Biochemist: A lone cysteine sits among the leucines of this mostly helical site, on an HTH marR-type domain-containing protein from unclassified Candidatus Micrarchaeota.

The target sequence is: MDNLRPLLKLKACRSILALKDVTQEWYISKLAGQSEATYVFTTCLVRKLQNLGLVECKPKGRAKIVKLTEKGMSLANSLEDMVKLTKLSANP

The starting nanobody is: QVQLQESGGGLVQPGGSLRLSCAASGSISDYILVGWYRQPPGKQREWVATISVLGRTDYADSVKGRFAISRDNAKNTVYLQMNDLKPEDTAVYYCNALMLLEESWGQGTQVTVSS

Here is the predicted structure of the unmutated complex.
């Protein structure tokens, strides 16, 4: 049970970082695939991110398209900076 | 759970300046983003500015060039320097600290810009 919490944070980070690519239409199943997460997990994550003001969802037919808000982009950029720093530290 | 306390609000004339402070009960380095939001009278809360744990700053378009966010890790405090204030900047300003999927809010400080 406790070993799942780091994986949830990792998948959340991957989902947020994927959304930085604004050239993609990020419907839920596509985001789930990119993040190596289930559809159900990704749906719950998107709802939580929306409640935090980090994403917005727009309907397109039967699907929802997920996009970062300005706040969400700020978070995504900060996460990207942390990832880049970690890669530099790992390759001294 | 970090506790956040805003201060520095008040009444100023258009074109004036104020410096808001957000004091945290714990280390602000534990949070990915610390930032400021505001709720103008009769409107929804809107994002103003954020500063990341690594020092990246981001601003809403409406405040770029007039507002500056900064942090002092030794004091566990984040600041919002507001210059060239306009009547539309009138709002309750809230401090927010965000860990990936959880956030904490301050109580708010009133800023009123009036002739």
């Amino acid at each position: 049970m406790d070993n799942l919490r780091p994986l949830l944070k990792l998948k959340a980070c991957r989902s947020i970082l994927a959304l930085k690519d604004v050239t993609q239409e990020w419907y839920i199943s596509k985001l789930a695939g990119q993040s190596e997460a289930t559809y159900v997990f990704t749906t719950c994550l998107v709802r939580k991110l929306q409640n935090l003001g980090l994403v917005e969802c727009k309907p397109k037919g039967r699907a929802k398209i997920v996009k970062l808000t300005e706040k969400g982009m700020s978070l995504a950029n900060s996460l990207e900076d942390m990832v880049k720093l970690t890669k530099l530290s790992a390759n001294p | 759970q970090v506790q956040l306390q805003e201060s520095g609000g008040g009444l100023v004339q258009p074109g004036g300046s104020l410096r808001l402070s957000c004091a945290a009960s714990g280390s602000i380095s534990d949070y990915i983003l610390v930032g400021w939001y505001r709720q103008p009278p009769g409107k929804q809360r809107e994002w103003v500015a954020t500063i990341s744990v690594l020092g990246r700053t981001d601003y809403a378009d409406s405040v770029k060039g007039r507002f500056a966010i900064s942090r002092d890790n030794a004091k566990n405090t984040v600041y919002l320097q507001m210059n060239d204030l306009k009547p539309e900047d009138t709002a309750v300003y809230y401090c927010n600290a965000l860990m990936l999927l959880e956030e904490s809010w301050g109580q708010g400080t009133q800023v009123t810009v009036s002739s």

How do they meet?

Structural biologist: Every structure and outcome here is computed rather than measured. Numbering is sequential along each chain, with no antibody scheme. The binder's Ile32, Leu33 and Leu98 gather around target Leu75. Its CDR2 loop follows the helix from Ser74 to Leu85, CDR3 reaches the cysteine, Cys13, and framework residues Tyr37 and Trp47 rest on target Lys71 and Glu70, respectively.

Biochemist: What happens with Leu54Asn and Asp58His in the binder's CDR2?

Structural biologist: The design ranks worse, so the start remains the current lead. Binder Leu54 lies against target Asp81, Met82 and Leu85, while Asp58 hydrogen-bonds to target Ser74. The variant has no reliable pose. Asparagine may be too polar for that partly greasy patch, but either change could be responsible.

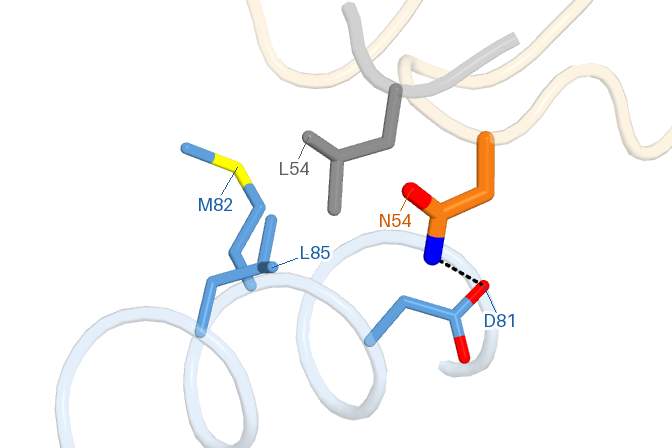
Leu54Asn beside target Asp81, Met82 and Leu85, with the old side chain gray, the new one orange and target residues blue. Each close-up shows one of several predicted models, with close polar atoms joined by dashes; only those that persist from model to model count as bonds in the text.

Biochemist: And Thr50Asn, Leu54Gln and Glu103Leu together?

Structural biologist: A large predicted loss. In the current lead, Thr50 hydrogen-bonds to target Ser74, and Glu103 in CDR3 touches target Leu52 and forms a salt bridge with Lys71. The new contacts are uncertain, but leucine cannot make that bridge, and glutamine again puts a polar group at binder position 54.

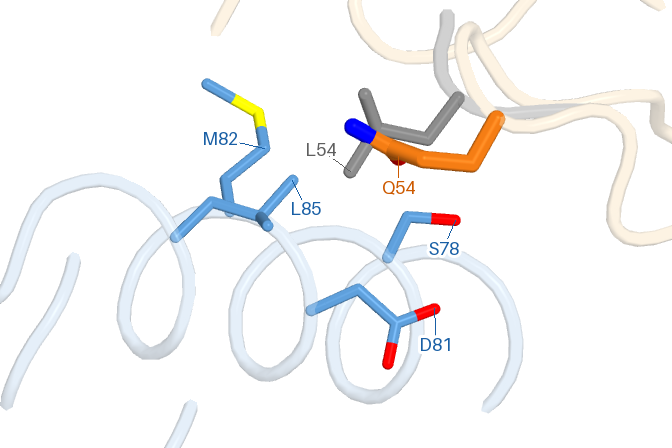
Leu54Gln with target Ser78, Asp81, Met82 and Leu85.

Biochemist: What about Leu33Phe alone, in CDR1?

Structural biologist: It ranks far lower. Leu33 sits against target Ser74 and Leu75, in the middle of the interface. The variant cannot be placed with confidence, so I can only infer that a rigid aromatic ring is too bulky there.

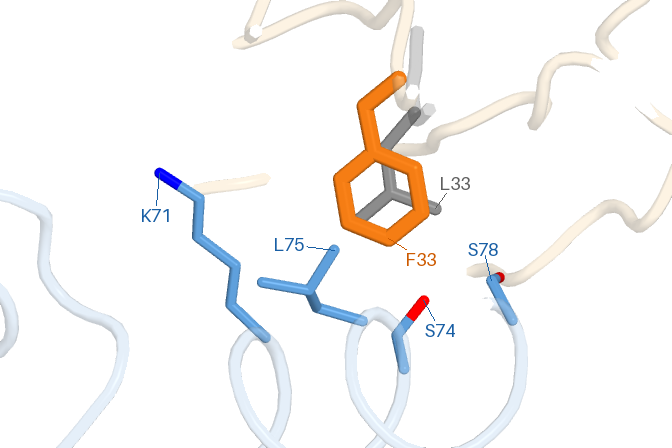
Leu33Phe near target Lys71, Ser74, Leu75 and Ser78.

Biochemist: How does Glu103Ile fare by itself?

Structural biologist: It is predicted to be very damaging. Isoleucine could in principle cover target Leu52, but it has no charge to pair with Lys71, and no dependable pose emerges. That suggests the salt bridge matters.

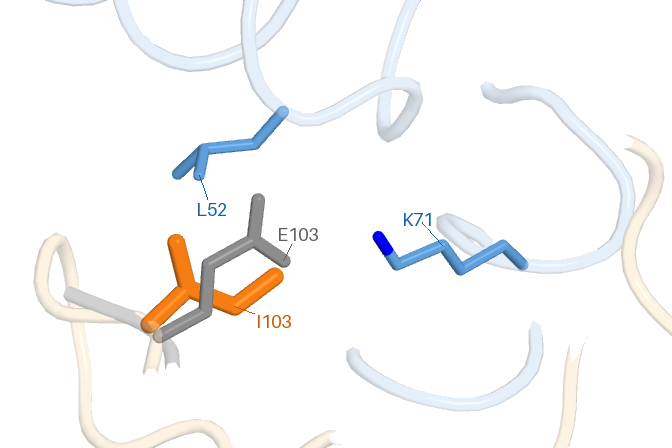
Glu103Ile beside target Leu52 and Lys71.

Biochemist: Suppose the changes are Ile32Arg, Arg56Tyr and Leu101Trp.

Structural biologist: That design ranks far worse. Originally Ile32 touches target Leu75, Arg56 touches Asn77, and Leu101 meets Ala12, Leu45 and Lys48. A charge beside Leu75 or a bulky ring between helices could be costly, but the variant's placement is too uncertain to tell.

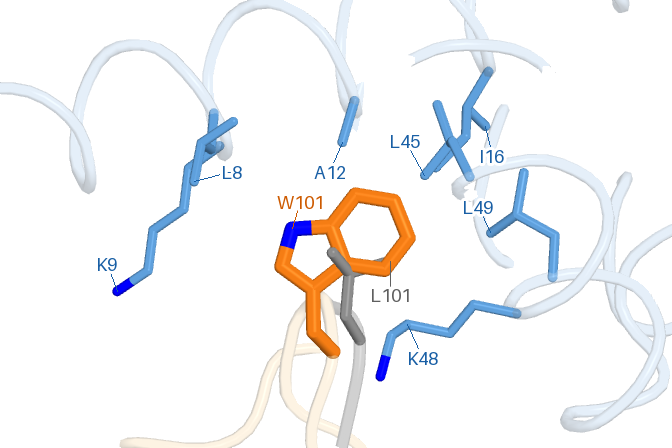
Leu101Trp, overlaid on the earlier design's pose, near target Ala12, Leu45 and Lys48.

Biochemist: And Leu33Val, Leu101Met and Glu103Tyr?

Structural biologist: Another large predicted loss. These alter the side chains facing target Leu75, Leu45 and Lys71, and leave no trustworthy pose. Losing the glutamate's charge is a plausible cause, given Glu103Ile, so I cannot judge the valine or methionine separately.

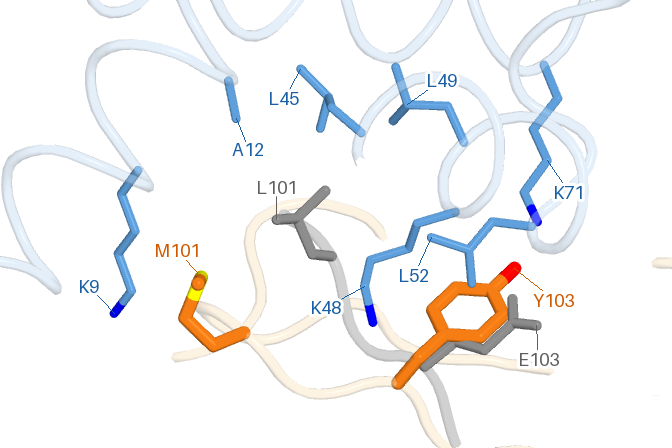
Leu101Met and Glu103Tyr, laid onto the earlier design's pose, with target Leu45, Lys48, Leu52 and Lys71.

Biochemist: What do Ile32Tyr and Val53Ile do?

Structural biologist: The design ranks better and becomes the current lead. Tyr32 keeps the contact with target Leu75, adds Leu79 and Met82, and makes a backbone hydrogen bond to Ser78. Ile53 settles against Met82, which valine only grazes. Binder Ser52 also meets Ser78, and Leu101 reaches target Leu52, although Asp58 loses its hydrogen bond. Fuller coverage of the helix may explain the gain, but the credit belongs to the pair.

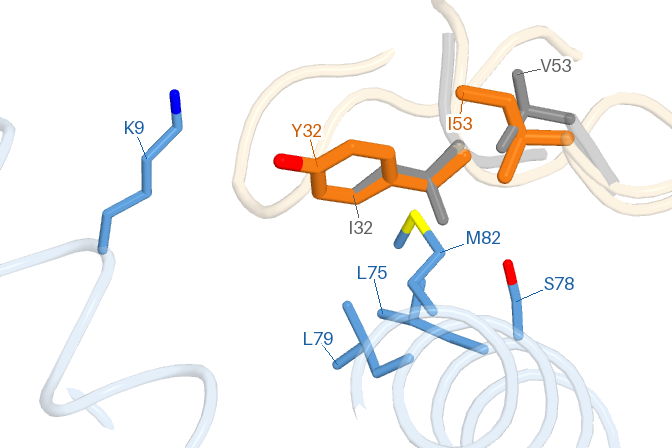
Ile32Tyr and Val53Ile with target Leu75, Ser78, Leu79 and Met82.

Biochemist: What about Met99Arg, in CDR3?

Structural biologist: A predicted gain, and it is carried forward. Neither methionine nor arginine makes a consistent contact with the target here, so the contacts don't explain the result.

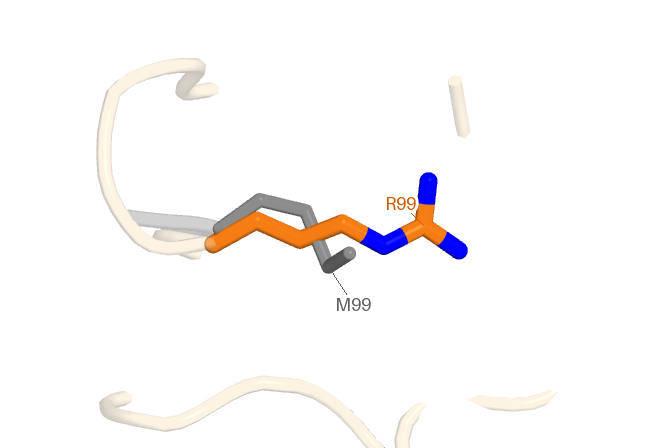
Met99Arg, with no target residue close enough to be drawn.

Biochemist: How about Ile53Leu, Leu100Ala and Leu101Trp?

Structural biologist: Together they rank far lower. Leu100 nestles among target Lys9, Ala12, Cys13 and Leu79, whereas alanine holds none of them. Leu53 only brushes Met82, and Trp101 keeps target Leu52 but trades Leu8, Ala12 and Lys48 for Leu49. Tyr32 also loses its hydrogen bond. New polar links, from Tyr37 to target Lys71 and Arg56 to Asp81, apparently cannot make up for the lost packing.

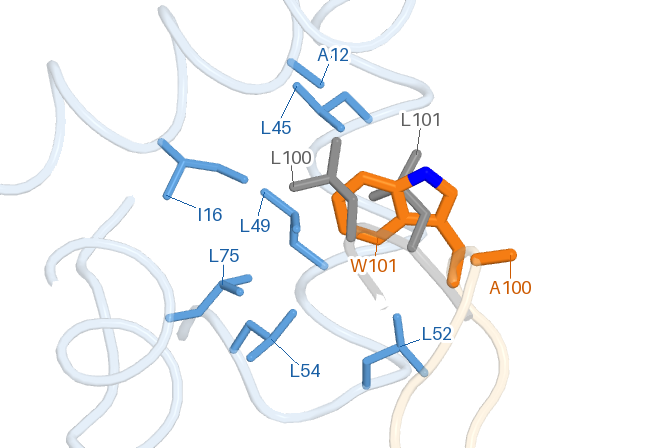
Leu101Trp and Leu100Ala among target Ala12, Ile16, Leu49 and Leu52.

Biochemist: And Ile28Leu, Leu33Val and Ser52Gly?

Structural biologist: That set is predicted to be advantageous, and all three enter the current lead. Position 28 has no stable target contact either way, and Val33 retains target Ser74 and Leu75. Gly52 gives up most of serine's contact with Ser78, while neighbouring Ile53 gains a backbone hydrogen bond to it. Perhaps glycine lets the loop settle closer, though no change is isolated. Meanwhile Thr50 swaps its hydrogen bond to Ser74 for packing, and Leu101 leaves target Leu52.

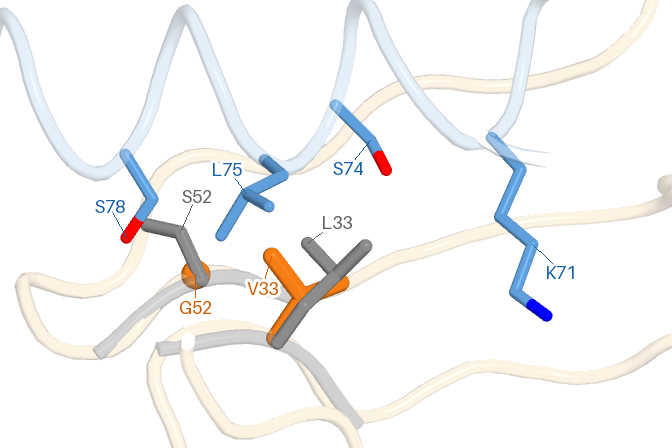
Leu33Val and Ser52Gly near target Ser74, Leu75 and Ser78.

Biochemist: What if Tyr32Ile and Val33Leu restore those two starting residues?

Structural biologist: The pair is predicted to be tolerated, ranking about the same, and the current lead stays. Ile32 touches target Leu75, Ser78 and Leu79 without the backbone hydrogen bond, and Leu33 covers the same residues as valine. Thr50 and Asp58 regain hydrogen bonds to Ser74, while Leu100 loses Cys13. Either CDR1 pairing seems to fit in this setting.

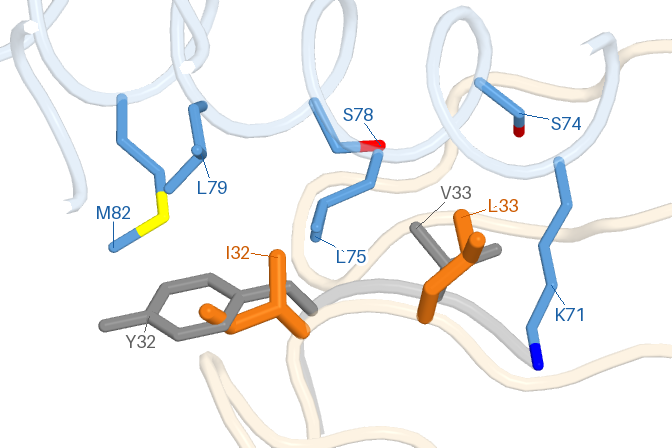
Tyr32Ile and Val33Leu beside target Ser74, Leu75, Ser78 and Leu79.

Biochemist: What comes of Leu100Phe and Leu101Tyr?

Structural biologist: The design ranks far worse. Phe100 keeps target Lys9, Cys13 and Leu79 and adds Ala12 and Ile16, while position 101 shifts from target Leu45 to Lys48. The added contacts don't account for a loss. The rings may fit awkwardly, or tyrosine may be a poor substitute on this nonpolar surface.

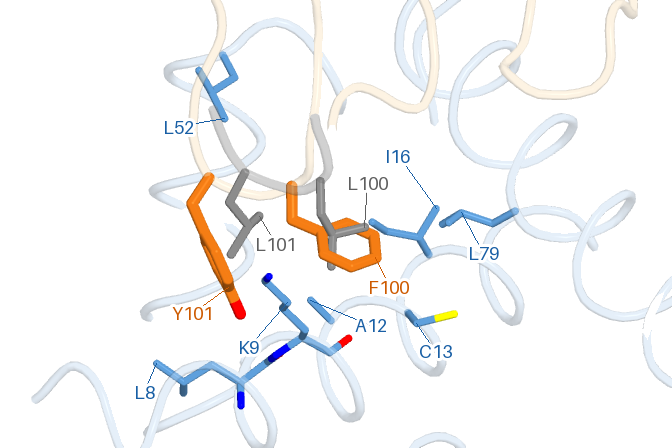
Leu100Phe and Leu101Tyr with target Lys9, Ala12, Cys13, Ile16 and Leu79.

Biochemist: And Glu103Leu on its own?

Structural biologist: It brings a large predicted loss. The glutamate still touches target Leu52 and pairs with Lys71 in the current lead, and with leucine the complex has no convincing arrangement. As with isoleucine, a hydrophobic side chain seems unable to replace the charge.

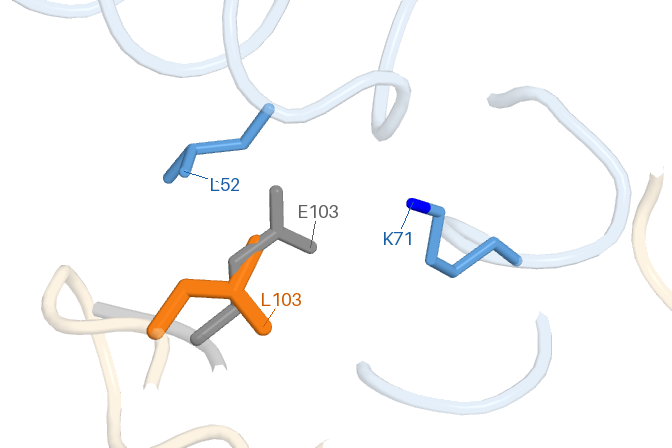
Glu103Leu next to target Leu52 and Lys71.

Biochemist: Where does Leu100Val rank?

Structural biologist: About level, so the current lead keeps leucine. Valine holds target Lys9 and Cys13 and exchanges Leu79 for Ala12. Nearby, Leu98 picks up target Lys71 and Leu101 loses Leu45. A smaller branched side chain apparently fills enough of this hollow.

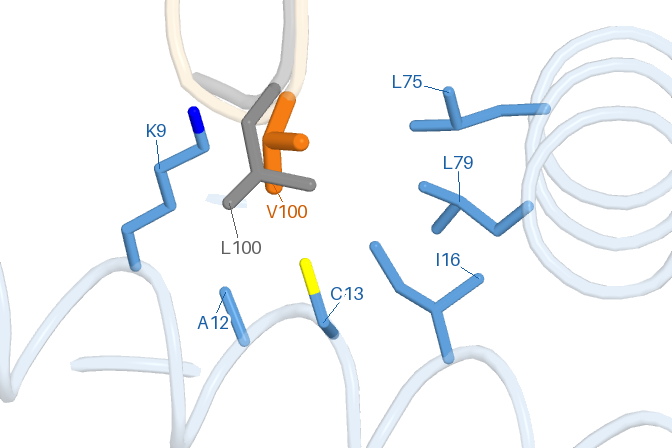
Leu100Val among target Lys9, Ala12, Cys13 and Leu79.

Biochemist: What about Leu54Trp in the binder?

Structural biologist: It is predicted to be strongly damaging. Tryptophan still touches target Asp81 and Leu85, but both it and Ile53 lose Met82, even as Thr50 recovers its hydrogen bond to Ser74. The large ring probably keeps CDR2 from closing around the methionine.

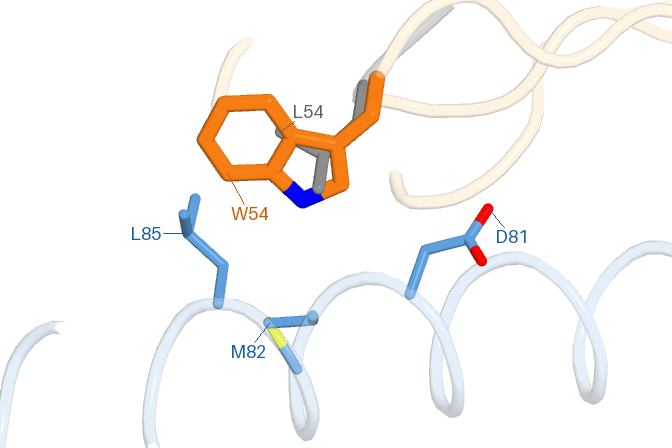
Leu54Trp beside target Asp81, Met82 and Leu85.

Biochemist: And Val33Asp with Arg56Tyr?

Structural biologist: That design ranks far lower. Val33 lies on target Ser74 and Leu75, and Arg56 on Asn77, but their replacements cannot be positioned reliably. Burying a carboxylate against leucine is a likely penalty, although Arg56Tyr never appears alone and may contribute.

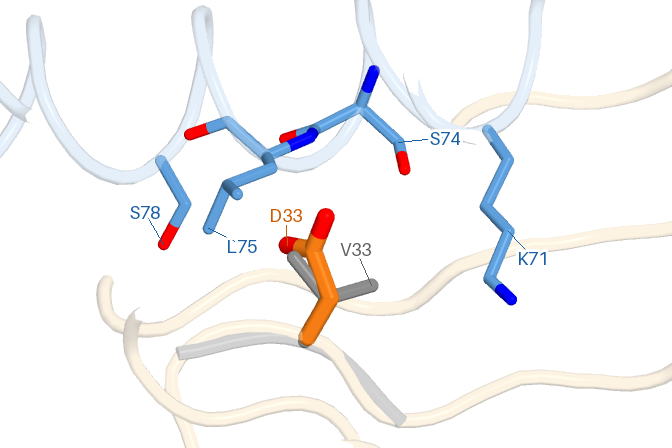
Val33Asp, superimposed on the earlier design's pose, near target Lys71, Ser74, Leu75 and Ser78.

Biochemist: How do Val33Pro, Thr50Ile and Asp58Gly fare?

Structural biologist: They rank far worse. Pro33 still meets target Ser74 and Leu75, Ile50 still meets Ser74, and Gly58 loses only a faint touch on Asn77. Elsewhere, Tyr32 loses its backbone hydrogen bond, binder Leu54 leaves Met82, and Leu100 leaves Leu79, despite new packing on target Ser78 and Leu52. Proline and glycine alter backbone flexibility, so the binder may sit differently.

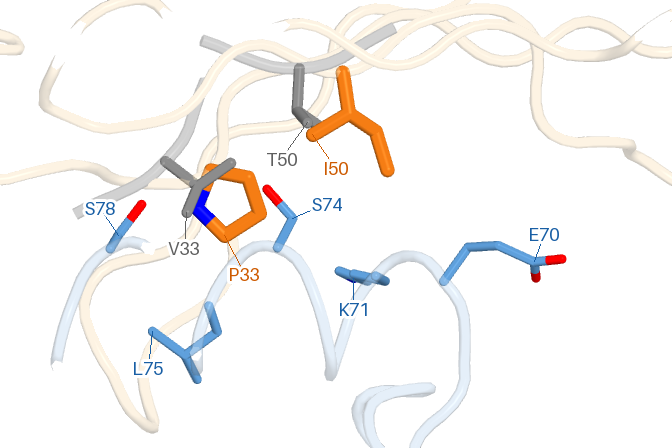
Val33Pro and Thr50Ile with target Glu70, Lys71, Ser74, Leu75 and Ser78.

Biochemist: Which design ranks highest overall?

Structural biologist: The one carrying Ile28Leu, Ile32Tyr, Leu33Val, Ser52Gly, Val53Ile and Met99Arg. It ranks far better than the start, and its interface is predicted with confidence.

Its sequence is: QVQLQESGGGLVQPGGSLRLSCAASGSLSDYYVVGWYRQPPGKQREWVATIGILGRTDYADSVKGRFAISRDNAKNTVYLQMNDLKPEDTAVYYCNALRLLEESWGQGTQVTVSS

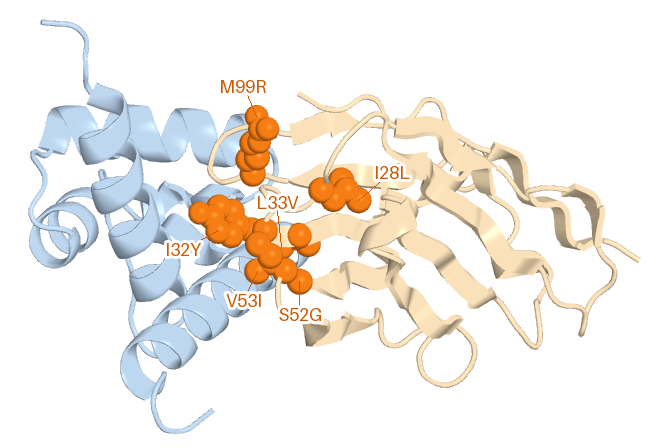
The whole final complex, with the target pale blue, the binder pale orange and side chains that differ from the start as orange spheres.

Biochemist: So what does this target want from a binder?

Structural biologist: The predictions favor closely fitted nonpolar packing along target Leu75, Leu79 and Met82, with binder Glu103 pairing with target Lys71. In CDR1, that means Tyr32 with Val33, or Ile32 with Leu33. In CDR2, they favor Ile53 and Leu54 around Met82, and the best design has Gly52 alongside backbone hydrogen bonds to target Ser78. In CDR3, leucine or valine suits position 100 beside Cys13, leucines remain at 98 and 101, and Arg99 is favored without any steady contact.

They disfavor swapping Glu103 for a hydrophobic residue, or putting large rings at 33 or 54. Less certainly, because those changes come in groups, they argue against charges at 32 or 33, proline at 33, polar amides at 54, alanine at 100, and aromatics at 100 or 101.